# Substitutions in a nanobody designed against phosphoribosylformylglycinamidine synthase 2

The target was the phosphoribosylformylglycinamidine synthase 2 protein from Alphaproteobacteria.

Target sequence: MHMMRIITLLTLFFLIFPNQTFAQINIEKGKVVYFFKNECKDIEGAMKKYEKLFEYQFKNQPKPQVSRCGRLNDGMMGCVVVTNSVEDYEANVAWQENDDQWNTLIREGWRVCEVDDFGFQLDILRLE

Starting nanobody, numbered sequentially rather than by an antibody scheme: EVQLVESGGGVVQPGGSLRLSCAASGFTIKFFNLYWYRQAAGIERELIASIDVDGVTKYADSVKGRFTISRDNSENTMYLQMNSLRAEDTGLYYCVKPSFFRALDNSDGLVWGQGTLVTVSS

The two are predicted to dock like this:
Amino acid sequence: MHMMRIITLLTLFFLIFPNQTFAQINIEKGKVVYFFKNECKDIEGAMKKYEKLFEYQFKNQPKPQVSRCGRLNDGMMGCVVVTNSVEDYEANVAWQENDDQWNTLIREGWRVCEVDDFGFQLDILRLE
Amino acid sequence: EVQLVESGGGVVQPGGSLRLSCAASGFTIKFFNLYWYRQAAGIERELIASIDVDGVTKYADSVKGRFTISRDNSENTMYLQMNSLRAEDTGLYYCVKPSFFRALDNSDGLVWGQGTLVTVSS
């Protein structure tokens, strides 16, 4: 292969595959964030149950939603939910309230925490 | 639209019995713990009975042994059987469901019925 053809192909390769950017932490304005916290006897065990729940709801919920749980500094469990609008969130909750599998999975997580449907705190943050 | 409609209240003499019903619409009750609250005039609402999704019941000391909560998921209805009624049982009786994680129409996490009046008088 001629040397000039090799240089031309390498130049074209870089033009076709633009430089990858580093992954950015992106917090977009207009999203809505829902923050929940609760006492939990076994946060690690509950998070394993919630991974199955979040996978199921990602595949089956009517509107886009991201959910993630973790540990708070005070030892409580916290969960963050993000949607494009409160209306999208409410549509997903309406679906959750009527879905057999979703209710099975969430109760597995609640059972690990030894909590019931009381005592959840909800804070809503609109990103402006 | 989610609704809870209580019925079966009325006037009864001390020692009498009443059966309250709570008909649910707009959701299936089978996924929810359900609650009865009561409110006497001029005081705060009191949680008196609960039944979870597995049928496990709990009662306030003031009603334990006299009241029985039950659920019929096939009829989408909850009940409160009230026996050995006393004057202090007089009040508005509410059925209640949790809203799970609702954000728009429920800042306290609960959905309330309109209530049914129970009057125990001689």

All structures and binding outcomes here were predictions, untested by experiment.

## 1. F101Y

F101Y came out level in the prediction with the starting design, which remained the baseline. In the binder's CDR3 loop, F101 had nestled among target F36, Y89, V93, W102 and W110, with a backbone hydrogen bond to Y89. Tyrosine kept only the packing against Y89 and V93. Its hydroxyl may have suited this nonpolar pocket poorly, but the lost contacts brought no clear penalty.

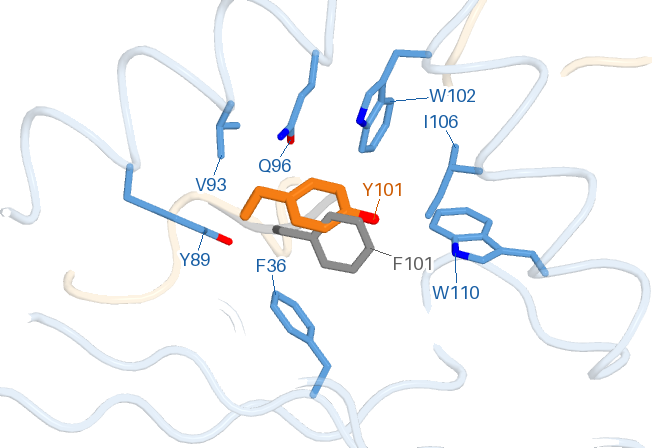
F101Y, with the old side chain in gray, the new one in orange, and target residues including F36, Y89, V93 and W110 in blue. The close-ups each come from a single predicted structure, whose polar contacts are dashed; the text goes by what most predictions agree on, which may be fewer bonds.

## 2. R102V

R102V was computed to be neutral and was not kept. The CDR3 arginine had formed salt bridges with target E90 and E97, whereas valine lay against target L122. Exposed salt bridges often contribute little because water competes for the charges, so a nonpolar contact may have been an even trade.

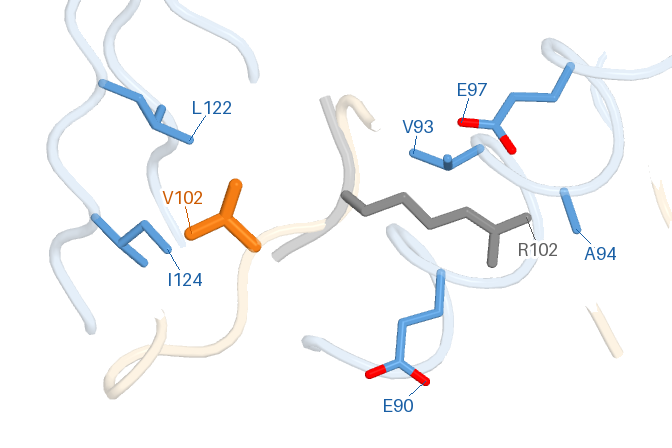
R102V, shown with target E90, E97 and L122.

## 3. T28S

The T28S variant matched the baseline in silico. Both threonine and serine at this CDR1 position only grazed target E97 and N98, suggesting that the threonine methyl group did little. Elsewhere, binder F100 gained a contact with target F120.

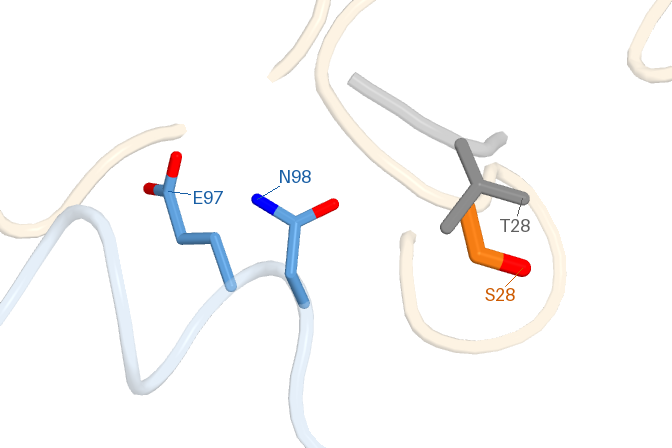
T28S beside target E97 and N98.

## 4. F100W

F100W made no appreciable difference to the prediction. The CDR3 phenylalanine had touched target E97, W102 and W110, while the larger tryptophan rested against W110 and D117. A bigger ring thus exchanged partners without an evident benefit.

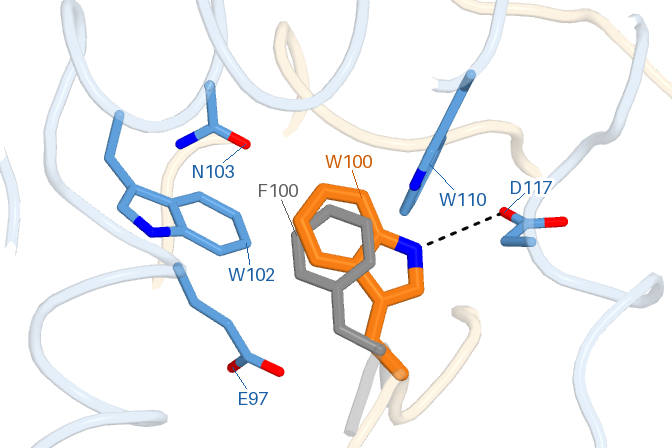
F100W among target E97, W102, W110 and D117.

## 5. F101V

With F101V, the design performed about as well as the baseline in silico. Valine touched target E90 and V93, giving up the aromatic neighbors of binder F101 and its backbone hydrogen bond to target Y89. The contacts did not explain why this loss was tolerated.

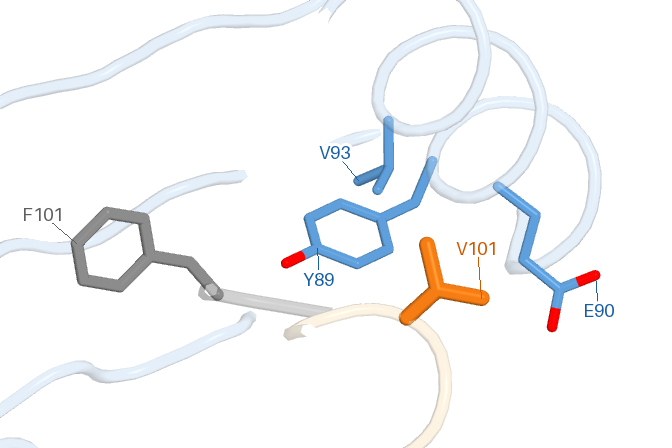
F101V near target Y89, E90 and V93, with the old binder superimposed on the new pose.

## 6. F32K

F32K was computed to be neither favorable nor unfavorable. Lysine lay against target E97, as the CDR1 phenylalanine had, and binder F100 picked up target F120. Placing a positive charge near the glutamate did not produce a salt bridge in the model.

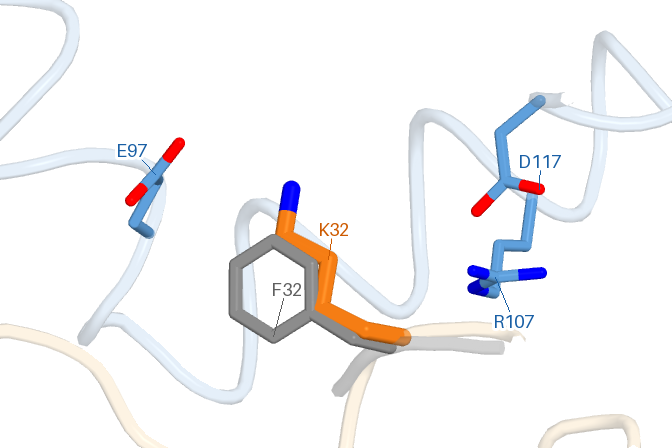
F32K with target E97, R107 and D117.

## 7. L104M

The prediction placed L104M alongside the baseline, which was still the starting design. Leucine at this CDR3 position had leaned on target E90, and methionine met target R126 instead. Both arrangements paired a nonpolar side chain with a charged residue, perhaps leaving little to choose between them.

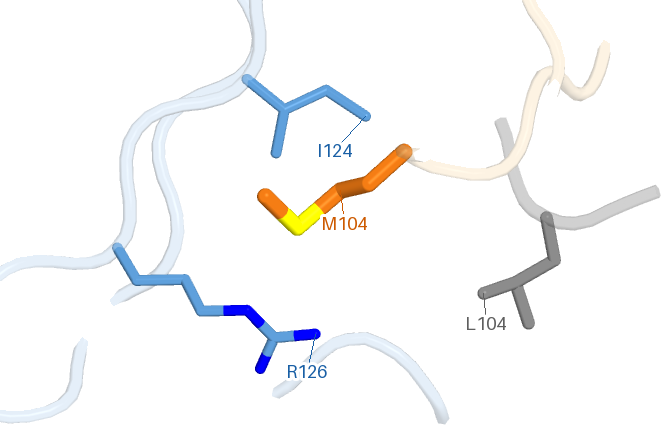
L104M near target I124 and R126, with the old binder overlaid on the new pose.

## 8. A103L

A103L came out ahead in the prediction and became the baseline. The CDR3 alanine had reached only target Y89. Leucine extended to Y34 and I124 as well and made a backbone hydrogen bond to target E90. Its longer, branched side chain probably covered a hydrophobic patch that a methyl group could not fill.

Other contacts shifted too. Binder F100 left target W110 and gained F36, F120 and Q121, while binder N33 stopped packing against target D117.

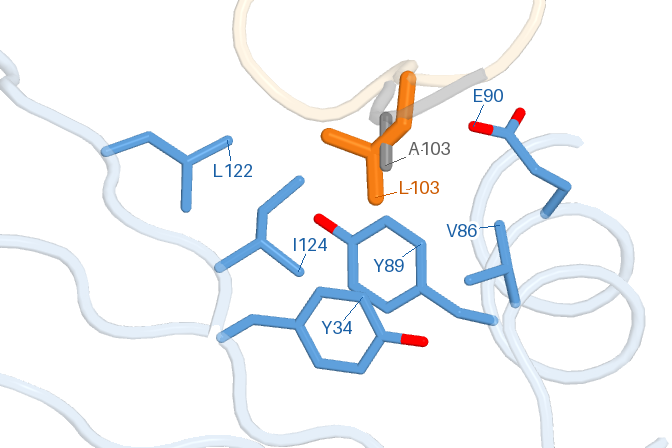
A103L among target Y34, Y89, E90 and I124.

## 9. V56I

Added to the A103L baseline, V56I was neutral in silico and was left out. Neither side chain at this CDR2 position made lasting contact with the target. Some packing changed elsewhere, with binder N33 and F100 both settling against target D117, but to no net effect.

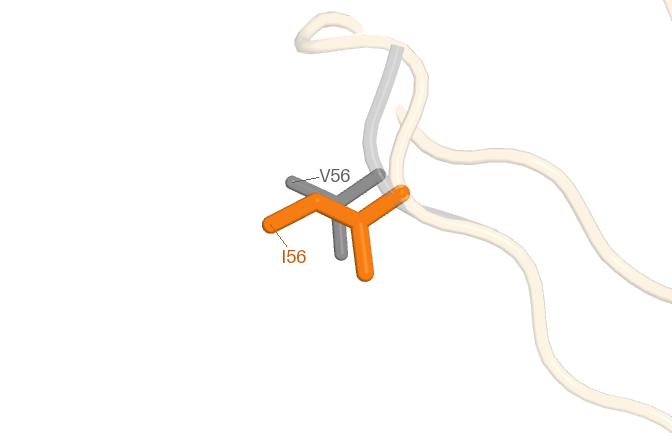
V56I, with no target residue near enough to be drawn.

## 10. F101L

F101L underperformed in silico, so phenylalanine stayed. In this baseline, its ring contacted target F36, V93 and W110, and it had a backbone hydrogen bond to target Y89. Leucine touched Y89, E90 and V93 but lost that bond, F36 and W110. Next door, binder R102 lost packing against target A94 and E97.

Tyrosine and valine had shed similar pocket contacts without penalty in the starting design. The phenylalanine may therefore have mattered more once A103L was present, although no single substitution at position 101 was compared in both settings.

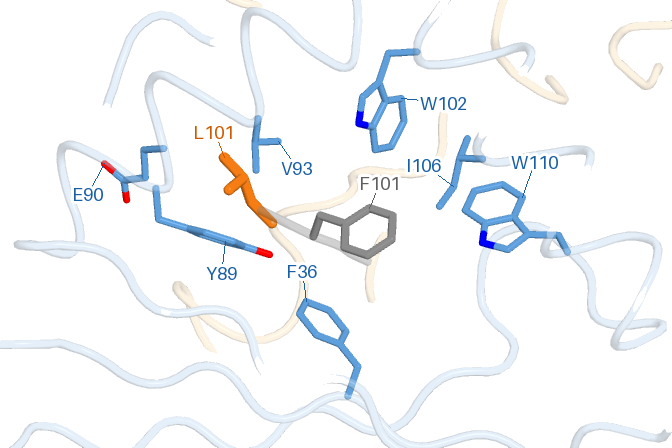
F101L with target F36, Y89, E90, V93 and W110.

## 11. F100W

F100W, now in the presence of A103L, came out even in the prediction. Phenylalanine had contacted target F36, F120 and Q121, whereas tryptophan contacted W110, D117 and F120. Binder Y35 gained a hydrogen bond to target D117, but backbone hydrogen bonds from binder G26 to target N98 and from binder L103 to target E90 disappeared. The gains and losses may have cancelled, and the baseline stood.

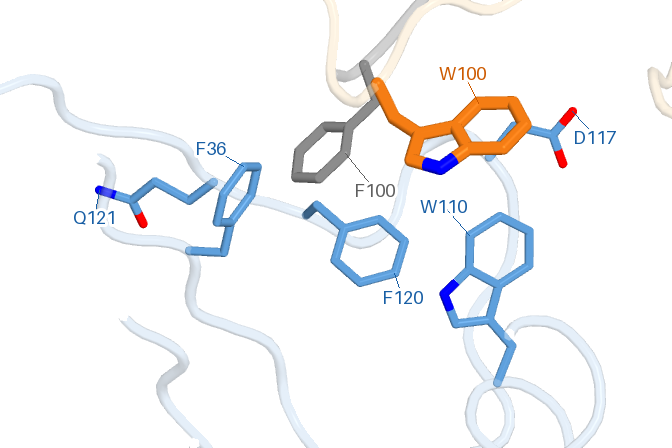
F100W beside target F36, W110, D117, F120 and Q121.

## 12. F32H

The computed effect of F32H was negligible, and it was not adopted. Histidine only brushed target E97 and R107, where phenylalanine had rested against E97. A new salt bridge between binder D54 and target R111, and a hydrogen bond between binder Y35 and target D117, may have offset the looser fit.

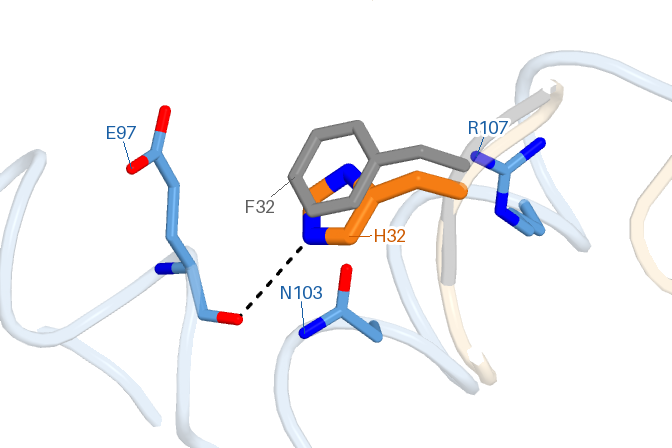
F32H near target E97, N103 and R107.

## 13. I29L

I29L outperformed the baseline by a wide margin in silico and was carried forward, giving I29L+A103L. Neither isomer at this CDR1 position had a persistent target contact. Elsewhere, binder N33 and F100 gained packing against target D117, F100 left target F36 and Q121, and binder K30 lost its salt bridge with target D100.

These shifts did not account for so large a gain. Isoleucine branches closer to the backbone than leucine does, so one possibility is that leucine fitted better within the nanobody and helped shape CDR1.

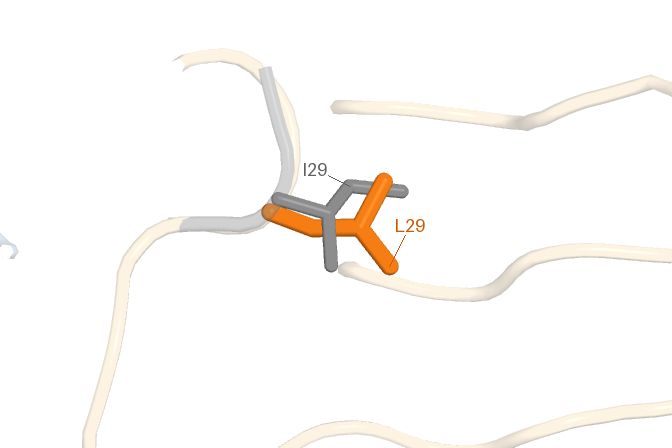
I29L, with no target residue within drawing range.

## 14. S99Y

S99Y came out far behind in the prediction and was dropped. The CDR3 serine had lightly touched target E97, and tyrosine found no stable partner on the target. The decline came despite added salt bridges from binder K30 and R102 to target D100 and E90, respectively, and a contact between binder L103 and target V86. The contacts left the result unexplained, though the bulky ring may have crowded its own loop.

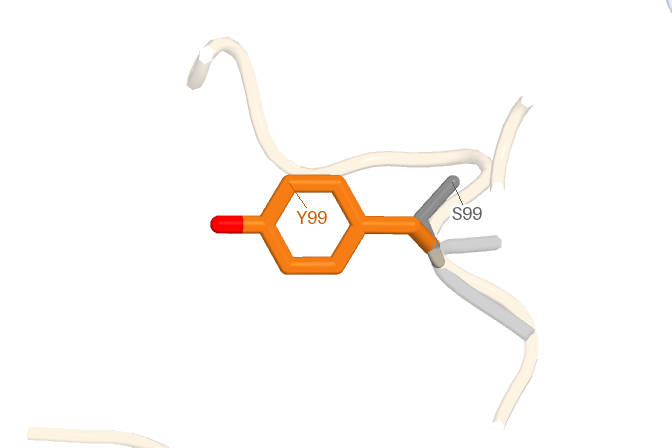
S99Y, with no target residue close enough to appear.

## 15. F100G

F100G was computed to be favorable, making I29L+F100G+A103L the baseline. Phenylalanine had pressed against target W110 and D117, while glycine scarcely reached D117. The salt bridge between binder K30 and target D100 returned. Since removing the side chain helped, the ring may have cost more in crowding or loop strain than its contacts repaid.

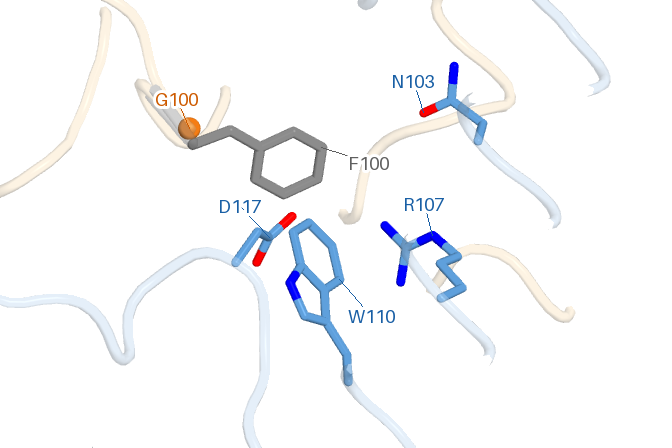
F100G with target N103, R107, W110 and D117.

## 16. F27L

The F27L variant fell behind the baseline in the prediction and was set aside. The CDR1 phenylalanine had lain against target E97, but leucine only skimmed E97 and N98. In CDR3, binder F101 and R102 both lost contact with target V93, suggesting that the larger, flat ring helped seat both loops.

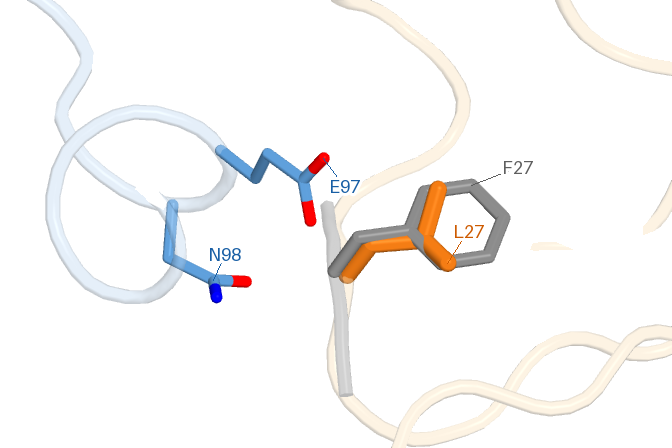
F27L next to target E97 and N98.

## 17. F32M

F32M was computed to be strongly unfavorable, and phenylalanine was retained. Methionine touched target E97 just as the ring had, so the contacts offered no explanation. Lysine and histidine had been tolerated on earlier baselines, which argued against a general need for phenylalanine. The penalty could have been specific to methionine or to the altered loops around it.

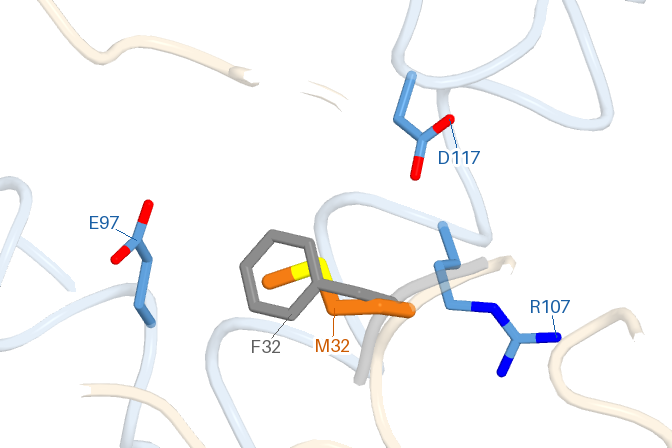
F32M alongside target E97, R107 and D117.

## 18. G100Q

G100Q performed on a par with the baseline in silico, so glycine remained. Glutamine restored contacts with target W110 and D117, while binder K30 lost its salt bridge with target D100. This resembled the contact pattern before F100G, yet the advantage persisted. The earlier gain therefore probably owed more to removing the aromatic ring than to glycine itself or to the salt bridge.

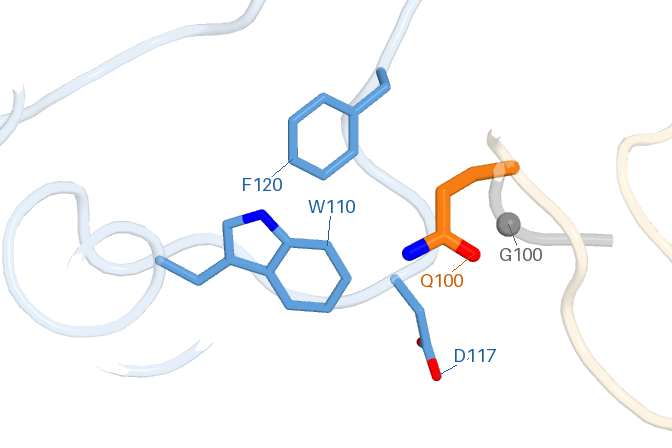
G100Q beside target W110, D117 and F120.

## The resulting design and what the predictions favored

The best design overall was I29L+F100G+A103L, which came out far ahead of the start and had a confidently predicted interface.

Final sequence: EVQLVESGGGVVQPGGSLRLSCAASGFTLKFFNLYWYRQAAGIERELIASIDVDGVTKYADSVKGRFTISRDNSENTMYLQMNSLRAEDTGLYYCVKPSGFRLLDNSDGLVWGQGTLVTVSS

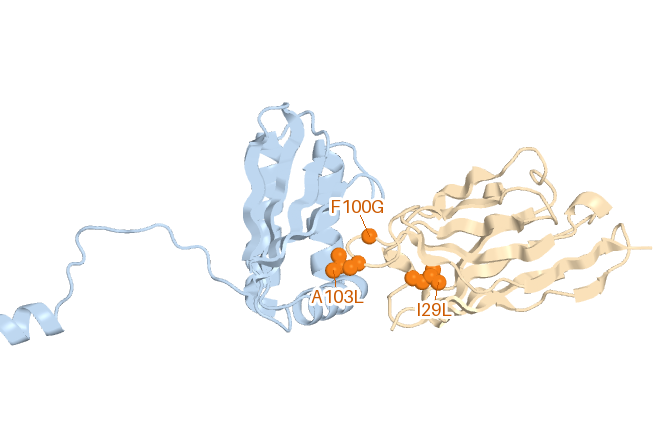
The whole final complex, with the target in pale blue, the binder in pale orange and the side chains that differ from the start as orange spheres.

The predictions favored nonpolar CDR3 side chains on the target's hydrophobic surface. Phenylalanine at binder position 101 occupied the pocket of target F36, V93, W102, I106, W110 and F120, with a backbone hydrogen bond to Y89. Leucine at binder position 103 covered target Y34, Y89, L122 and I124.

A second group of contacts centered on target E97, which met the rings of binder F27, F31 and F32 and formed salt bridges with binder K97 and R102, although R102 had been replaceable in the starting design. Nearby, binder G26 and T28 hydrogen-bonded to target N98, and binder K30 paired with target D100. Further packing, never probed by substitution, joined binder Y35 and P98 to target F118 and binder V53 to target R107.

Positions with little direct contact mattered too. In the binder, the predictions favored leucine at 29, the small serine at 99, and glycine or glutamine over an aromatic ring at 100. On the baselines where they were tried, the substitutions to avoid were F27L, F101L and, above all, F32M and S99Y.